# A nanobody against a YCII-related protein from Paraburkholderia

The nanobody covered a surface made of two loops, with the helix and strand residues beside them, on a YCII-related domain-containing protein from Paraburkholderia. All structures and outcomes described here are a model's predictions, and none was verified by experiment.

Target sequence: MASNVRERLAGLLGLPLFAILSSDVEDPQVLEPHLNDHLDYMIGLEKHGLLFGSGPFKNSRGHLTGGGLTIVRAPTFEDARRLAEQDPFVKNGLRTFDVRSWTLSEGSLTLTISFSDQSVKVV

Starting nanobody: QVQLVESGGGVVQPGRSLRLSCAASGSISSFYFMGWYRQAPGKQRELVASINVGTGLTNYADSVKGRFTISRDNSKNTMYLQMNSLKPEDTAVYYCYASRAKRRSGGNTKIIFYWGQGTQVTVSS

The two are predicted to dock like this:
């Protein structure tokens, strides 16, 4: 094997995270009574530094599926699982999930901060 | 396919009790959650009570805690809602529901909901 490949892999970011893959829902309108509690849960994760990022899935026609991806900072699978179980959607049986270890290795993020209007753009 | 049929609704005076039943046509052992929602005229449908089929853990809306109890009889494929100390504010159509988690080959798991037709509960003096 080319030894250069192992060195190149070792030089990558290698940030250990956990991906929480949430189930789809046949009729997303069932989520509506629980949306405020769900948003409070997500904002709480963010404010405690536990949320790396999250977002809903869309199908090939551009429609929300009811599922989503949530990436969290947690030390173990069990801790990540416990975070997922606190989601009001999960607690009320509107969602199930799978947890996977996810190592962020490649990619980029660019921030542009404009002083004239104190704005931030993320790319 | 799953059918859910509610019964036990009616008109009662404040402070009295009713017991709602929800009979399932299929096996309830494969459900993910079962429970009750209610909807009063002009209001959004709200969760009343639910039970996680696999763990037995229950959840209740704050407005009904201590007064309502959800239970089930697996031998009869039936879920119950015991409603004690009823108030006029409990007046609504009550819907039982159940959910299943359907795994798909090569795809994401999907949660499928089944609903009953609803049973009217009216609490009036």
């Amino acid at each position: 094997m080319a030894s250069n490949v192992r060195e190149r892999l070792a030089g990558l970011l290698g940030l250990p995270l956990f991906a929480i893959l949430s189930s789809d829902v046949e009729d997303p309108q069932v989520l509506e009574p629980h949306l405020n509690d769900h948003l409070d849960y997500m904002i709480g994760l963010e404010k405690h530094g536990l949320l790396f990022g999250s977002g809903p899935f869309k199908n090939s026609r551009g429609h929300l599926t009811g599922g989503g991806l949530t990436i969290v900072r947690a030390p173990t699978f069990e801790d990540a699982r416990r975070l997922a179980e606190q989601d009001p959607f999960v607690k009320n049986g509107l969602r199930t999930f799978d947890v996977r270890s996810w190592t962020l290795s490649e990619g980029s993020l660019t921030l542009t901060i404009s002083f004239s209007d104190q704005s931030v753009k993320v790319v | 396919q799953v059918q859910l049929v509610e019964s036990g609704g009616g008109v009662v005076q404040p402070g009295r009790s009713l017991r709602l039943s929800c009979a399932a046509s299929g096996s309830i052992s494969s459900f993910y959650f079962m429970g009750w929602y209610r909807q009063a005229p002009g209001k959004q449908r709200e969760l009343v009570a639910s039970i996680n089929v696999g763990t037995g853990l229950t959840n209740y809306a704050d407005s009904v805690k201590g007064r309502f109890t959800i239970s089930r009889d697996n031998s009869k494929n039936t879920m119950y809602l015991q409603m004690n100390s009823l108030k006029p504010e409990d007046t609504a159509v009550y819907y039982c529901y159940a959910s299943r988690a359907k795994r798909r080959s090569g795809g994401n798991t999907k949660i499928i909901f089944y609903w009953g037709q609803g049973t009217q509960v009216t609490v009036s003096s």

At the outset, the binder's CDR3 ran along target residues 22–26 and reached V30 and L94–T96. CDR1 lay over the target's K91–T96, CDR2 met its N92, and framework residues met its H34. Numbering is sequential along each chain and follows no antibody scheme. Each variant was made from the running best, and its mutations were carried forward only where stated.

## 1. Variant S99→Y

S99→Y was predicted to impair binding. The binder's S99, in CDR3, had only grazed target G93, and with tyrosine there the model could not place the nanobody reliably. A large ring may not have fitted so close to the target's backbone.

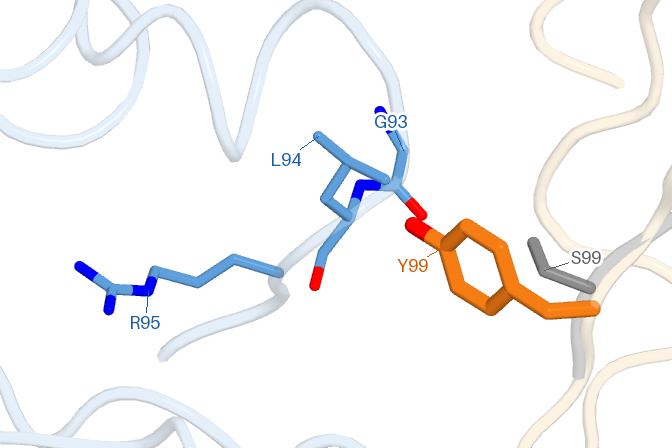
S99→Y near target G93, L94 and R95, laid onto the earlier design's pose, with the old side chain gray, the new one orange and target residues blue. Each close-up shows one of several predicted models, with close polar atoms joined by dashes; only those that persist from model to model count as bonds in the text.

## 2. Variant I111→T

Relative to the running best, I111→T weakened the predicted association with the target. In CDR3, I111 had made backbone hydrogen bonds with target D24 and E26 while resting on L94 and R95, linking the two loops. The variant gave no dependable pose. Threonine keeps the branched shape but is smaller and polar, so it likely covered L94 less well.

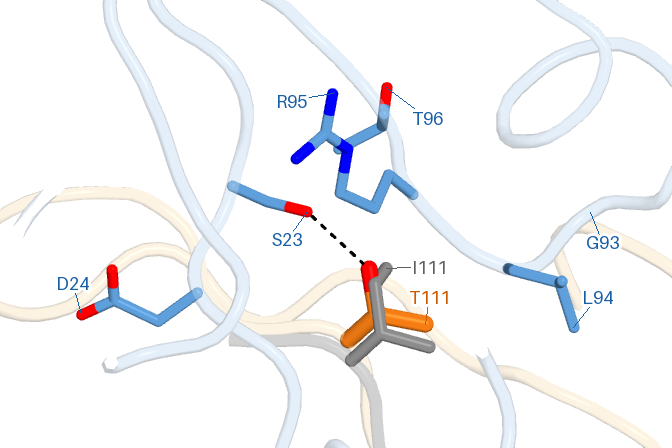
I111→T among target S23, D24 and G93–T96.

## 3. Variant Y32→E/S50→N/R104→E/T109→M

Y32→E/S50→N/R104→E/T109→M was examined next, and it diminished predicted binding. The binder's Y32 had lain on target G93 and T96 and hydrogen-bonded to the R95 backbone, while T109 lay on S23 and T96. S50 and R104 had brushed target N92 and D24, respectively. No convincing complex emerged. Losing the ring or bringing glutamate near D24 could have hurt, but no mutation was isolated.

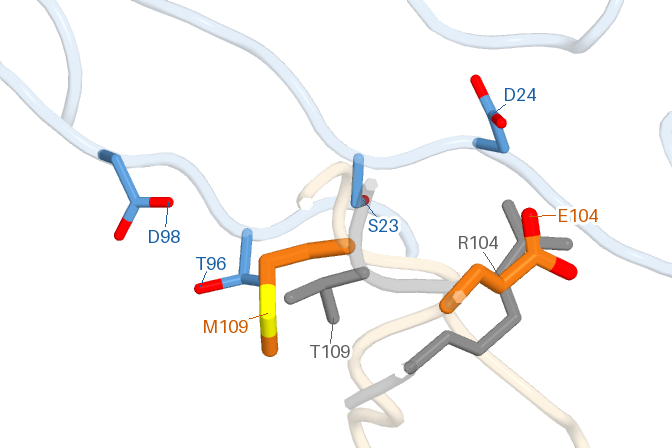
T109→M and R104→E with target S23, D24, T96 and D98.

## 4. Variant T109→D

Judged against the running best, T109→D conferred improved predicted binding. This CDR3 position kept its backbone pairing with target D24 and exchanged packing on S23 and T96 for a hydrogen bond to T96. The binder's N108 lost its packing on D24. A short carboxylate is a good acceptor for a threonine hydroxyl, which plausibly explained the gain. D109 was carried forward.

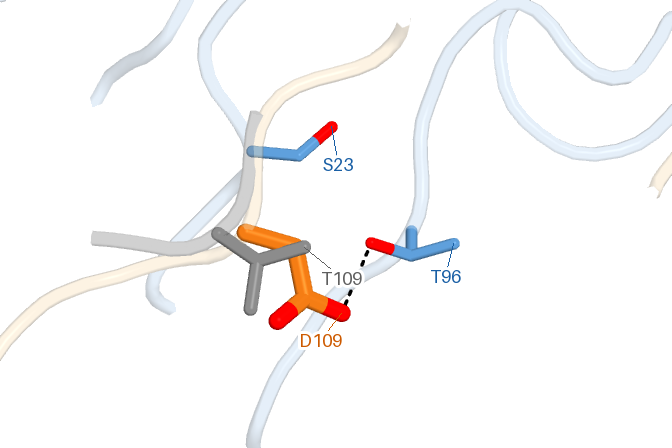
T109→D beside target S23 and T96.

## 5. Variant F33→H/R104→Y

With F33→H/R104→Y, predicted binding suffered badly. F33, in CDR1, had covered target K91, N92 and G93, and in the running best R104 formed a salt bridge with target D24. The variant's placement was uncertain. Histidine offers a smaller, more polar ring and tyrosine lacks the positive charge, so either could have been responsible.

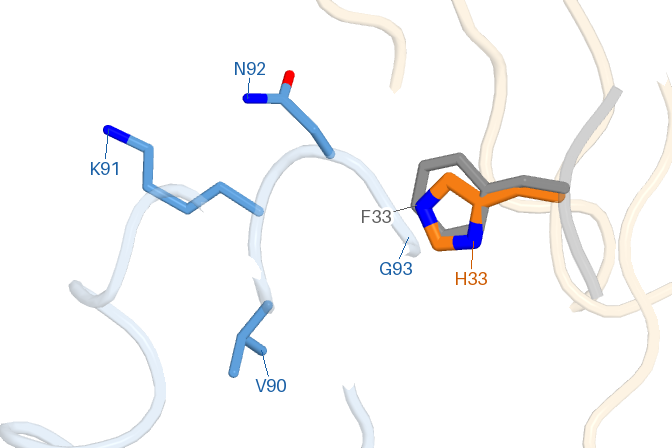
F33→H next to target V90, K91, N92 and G93.

## 6. Variant Y97→F/G106→S/K110→L/I112→K

Y97→F/G106→S/K110→L/I112→K was predicted to improve binding. All four sat in CDR3. L110 added target V25 to the D24 and E26 contacts that lysine had made, and K112 kept the packing on target E26 while adding a salt bridge to it. The binder's F97 lost tyrosine's faint contact with target N92, and position 106 had no lasting contact before or after.

A nonpolar residue by the valine and a cation by the glutamate made chemical sense, though their contributions were not separated. All four were carried forward.

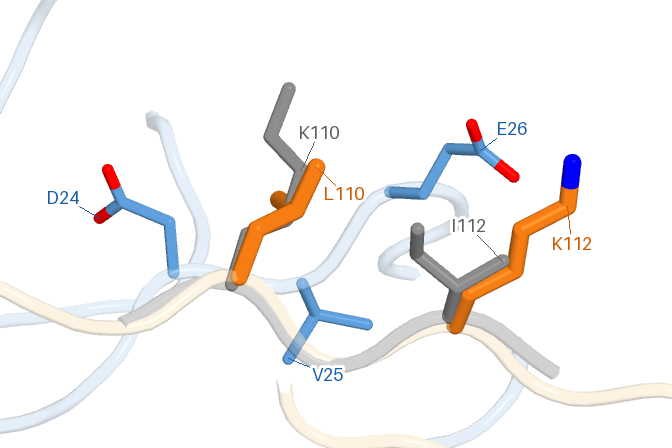
K110→L and I112→K along target D24, V25 and E26.

## 7. Variant D109→E

Relative to the running best, D109→E greatly weakened the modelled association. Aspartate had paired with the backbone of target D24 and hydrogen-bonded to T96, whereas glutamate yielded no trustworthy pose. With the charge unchanged, the likely cause was length, an extra methylene carrying the carboxylate past its partner.

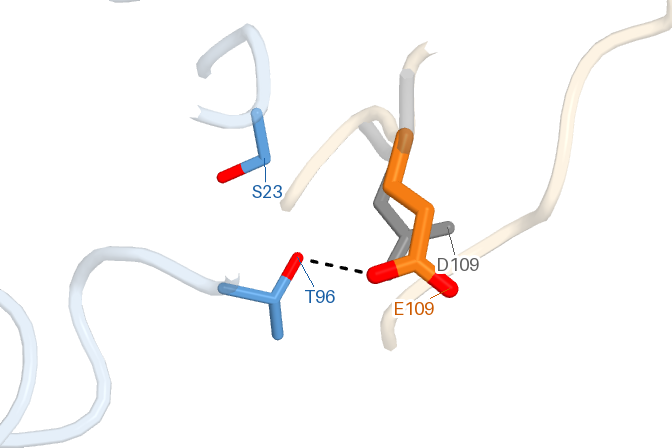
D109→E beside target S23 and T96.

## 8. Variant Y32→W/D109→N

When Y32→W/D109→N was examined, predicted binding was sharply diminished. The binder's W32 lay on target G93, R95 and T96 but lacked tyrosine's hydrogen bond to the R95 backbone. N109 reproduced aspartate's bonds to target D24 and T96. The missing hydroxyl was the visible loss, but removing the charge at 109 may also have mattered, and the contacts hardly explained so large a drop.

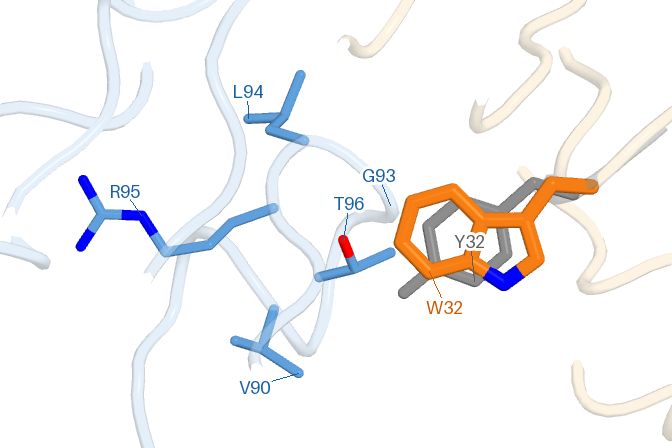
Y32→W over target V90 and G93–T96.

## 9. Variant Y32→R/N108→Q/D109→L/L110→I

Judged against the running best, Y32→R/N108→Q/D109→L/L110→I conferred diminished predicted binding. The binder's R32 hydrogen-bonded to target T96 but gave up the ring's packing and the R95 bond. L109 replaced its hydrogen bond to T96 with packing on target S23, T96 and F97. Q108 and I110 preserved their predecessors' contacts, while I111 shifted from target S23 and V25 toward R95 and T96. The new packing apparently did not make up for what was lost.

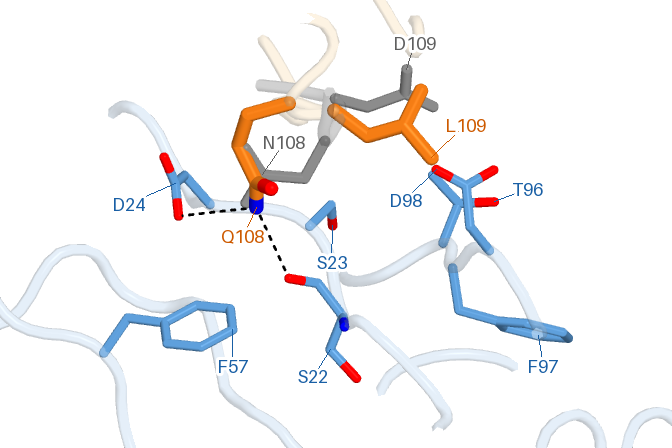
D109→L and N108→Q with target S22–D24, F57 and T96–D98.

## 10. Variant A101→H/D109→G/L110→R/K112→Y

As for A101→H/D109→G/L110→R/K112→Y, modelled binding suffered heavily. There were new contacts: H101 rested on and hydrogen-bonded to target T96, which alanine had only skimmed, and R110 formed salt bridges with target D24 and E26. However, R110 left V25, G109 had no side chain to reach T96, and Y112 lost the salt bridge to E26. The binder's N108 also lost its hydrogen bond to D24. Adding salt bridges to this acidic loop was evidently not enough to offset those losses.

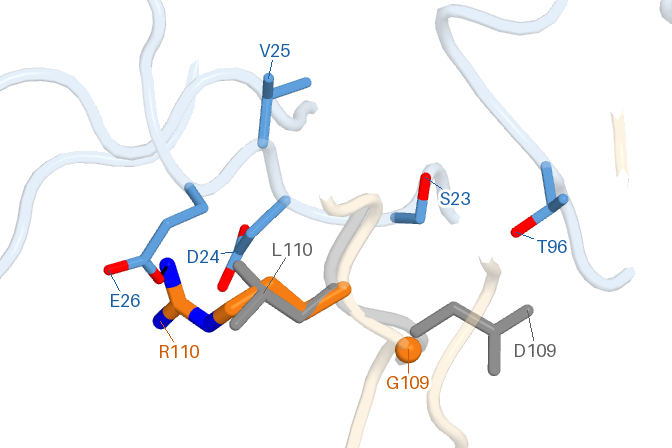
L110→R and D109→G with target S23–E26 and T96.

## 11. Variant N59→T/K112→Y

N59→T/K112→Y was expected to impair binding. In CDR2, N59 had hydrogen-bonded to target N92, whereas the shorter threonine made only glancing contact with K91 and N92. The binder's Y112 still leaned on target E26 but could not form a salt bridge. Each mutation removed a polar interaction, and either may have contributed.

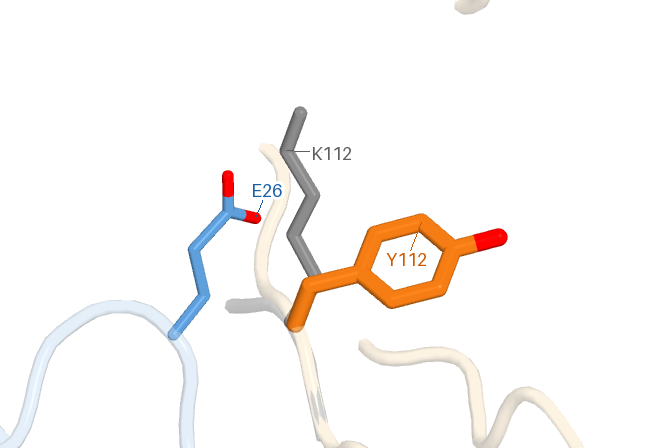
K112→Y against target E26.

## 12. Variant Y32→E/D109→R/L110→K/I111→H

Relative to the running best, Y32→E/D109→R/L110→K/I111→H severely weakened the predicted association. It removed the binder's ring from target G93 and T96, reversed the charge facing T96, and put polar side chains where L110 and I111 had covered target V25 and L94. The model settled on no credible pose, and the cause could not be narrowed to one mutation.

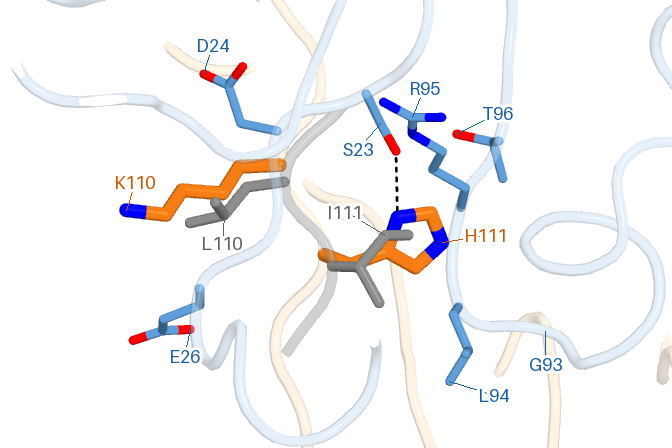
I111→H and L110→K with target S23, D24, E26 and G93–T96.

## 13. Variant L110→I/I111→L

Here L110→I/I111→L was examined, and modelled binding was diminished by it. I110 touched the same target residues as leucine had. L111 kept the backbone bonds and the L94 contact but moved from target S23 and V25 to R95 and T96. Farther away, the binder's Y37 lost its hydrogen bond to target H34, and L47 its packing there. Since the swap preserved size and hydrophobicity, branching probably mattered, perhaps by altering how the nanobody sat.

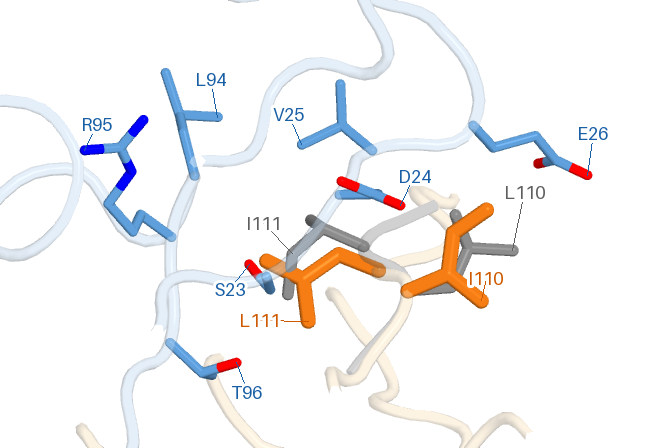
I111→L and L110→I between target S23–E26 and L94–T96.

## 14. Variant L57→E/F113→V

Judged against the running best, L57→E/F113→V conferred improved predicted binding. Binder position 57, in CDR2, made no persistent contact as either residue. In CDR3, V113 kept phenylalanine's contact with target V30 but not those with G93 and L94. The binder's I111 gained target R95, and L47 came away from H34. The contacts did not clearly explain the improvement, although a smaller residue may have let CDR3 settle. Both mutations were carried forward.

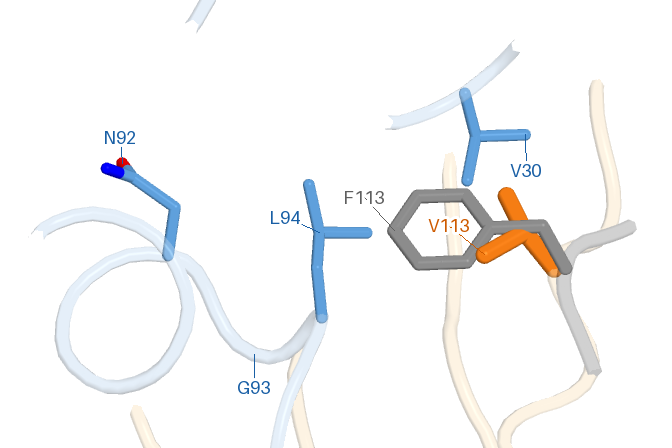
F113→V near target V30, N92, G93 and L94.

## 15. Variant N108→H/K112→N

With N108→H/K112→N, computed binding suffered. The binder's H108 kept the hydrogen bond to the target's S22 backbone and settled against target S22, S23 and F57, but lost the bond to D24. N112 made a neutral hydrogen bond to target E26 in place of lysine's packing and salt bridge. Both changes loosened the hold on acidic side chains, which may have outweighed the added packing.

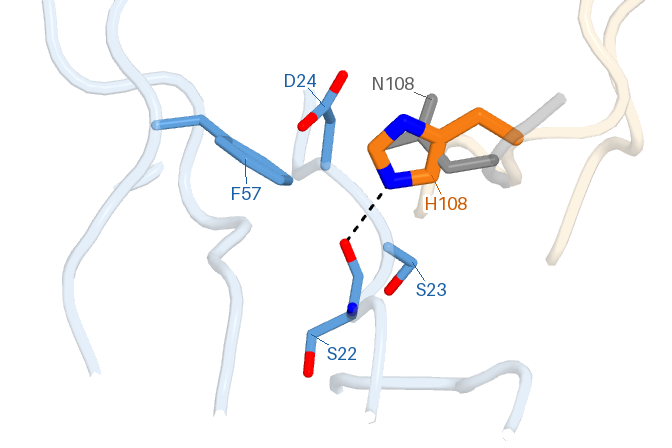
N108→H with target S22, S23, D24 and F57.

## 16. Variant N59→M/L110→D

N59→M/L110→D was predicted to impair binding to a large degree. Binder position 59, by now only lightly touching target K91 and N92, retained just the K91 contact. D110 hydrogen-bonded to the backbone of target E26, but abandoned leucine's packing on D24–E26 and brought like charges together. The pose shifted, costing the binder's Y32 its bond to target R95 and R104 its salt bridge with D24. Repulsion from E26 was the likeliest cause, though D110 was not tested alone.

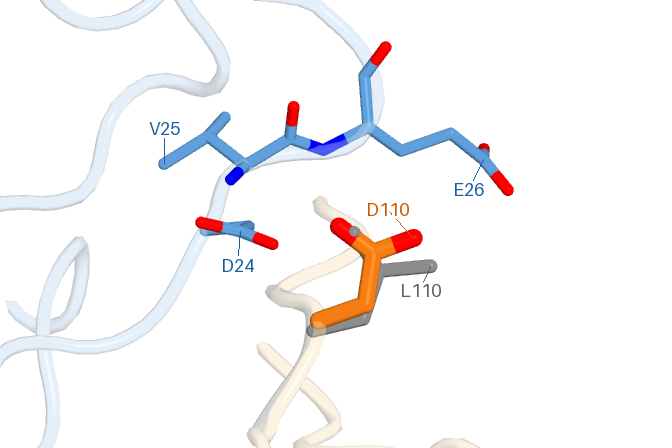
L110→D against target D24, V25 and E26.

## 17. Variant F97→Y/S99→T

Relative to the running best, F97→Y/S99→T strengthened the predicted association. Restoring tyrosine at binder position 97 turned a faint contact into a hydrogen bond with the backbone of target N92. T99 kept the bond that serine had by then formed to the target's G93 backbone and added packing on G93. The binder's Y37 gained target P33, and L47 gained H34 and N92. An added hydroxyl and methyl seemed to refine the fit without crowding it. Both mutations were carried forward.

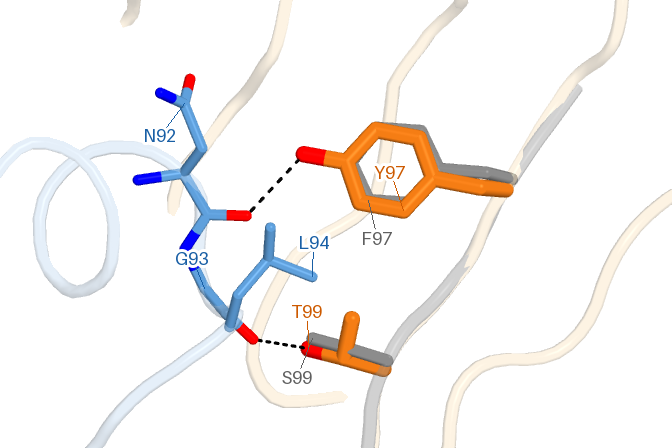
S99→T and F97→Y along target N92, G93 and L94.

## 18. Variant Y32→I/R103→Y

When Y32→I/R103→Y was examined, expected binding was greatly diminished. The binder's I32 scarcely reached target T96 and lost tyrosine's contacts with G93 and R95. R103, in CDR3, had formed a salt bridge with target D98, whereas Y103 found no stable partner. The binder's L47 and S50 also lost interactions with target N92. Either mutation could have driven the decline.

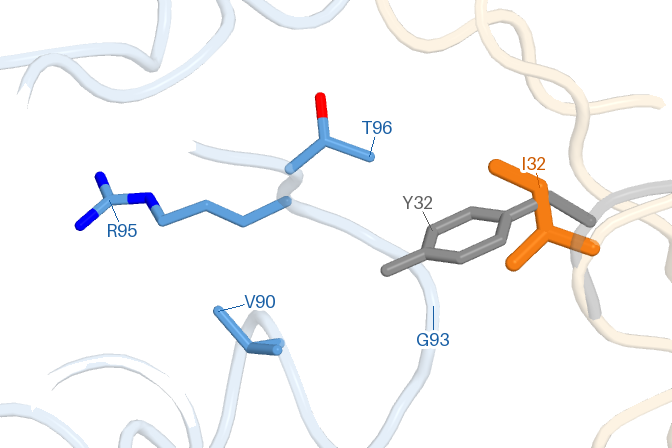
Y32→I near target V90, G93, R95 and T96.

## What the predictions favor

Variant 17 was the best design overall, with a confidently modelled interface and predicted binding far better than the starting nanobody's. It carried L57→E/S99→T/G106→S/T109→D/K110→L/I112→K/F113→V.

Final nanobody: QVQLVESGGGVVQPGRSLRLSCAASGSISSFYFMGWYRQAPGKQRELVASINVGTGETNYADSVKGRFTISRDNSKNTMYLQMNSLKPEDTAVYYCYATRAKRRSSGNDLIKVYWGQGTQVTVSS

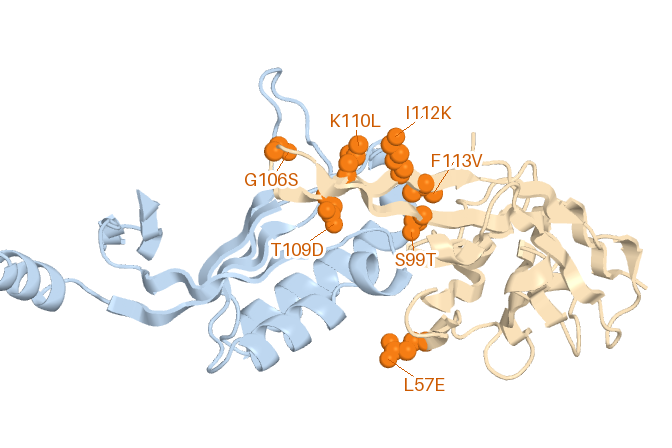
The final complex, with the target pale blue, the binder pale orange and side chains that differ from the start as orange spheres.

Along target S22–E26, the predictions favored a CDR3 that paired with the backbone through positions 109 and 111. Aspartate suited 109, facing target T96, and isoleucine suited 111, between the two loops. Leucine at 110 covered target V25, and valine at 113 sufficed for V30. Binder R103 and R104 met target D98 and D24, N108 bonded to S22 and D24, and K112 lay on E26, though without a salt bridge in the final model.

Along target K91–T96, the predictions favored aromatic rings at binder positions 32 and 33, with hydrogen bonds to the target backbone from Y32, Y97 and T99. Binder S50 and N59 bonded to target N92, while framework Y37 and L47 covered H34. Several of these preferences rested on combined mutations, including that for Y32, which was never replaced in a variant that improved.

The clearest things to avoid, each predicted from a single mutation, were a bulky ring at binder position 99, a longer acid at 109 and a smaller polar residue at 111. Combined variants also argued against an acid at 110 and against removing the positive charges that faced the target's acidic residues.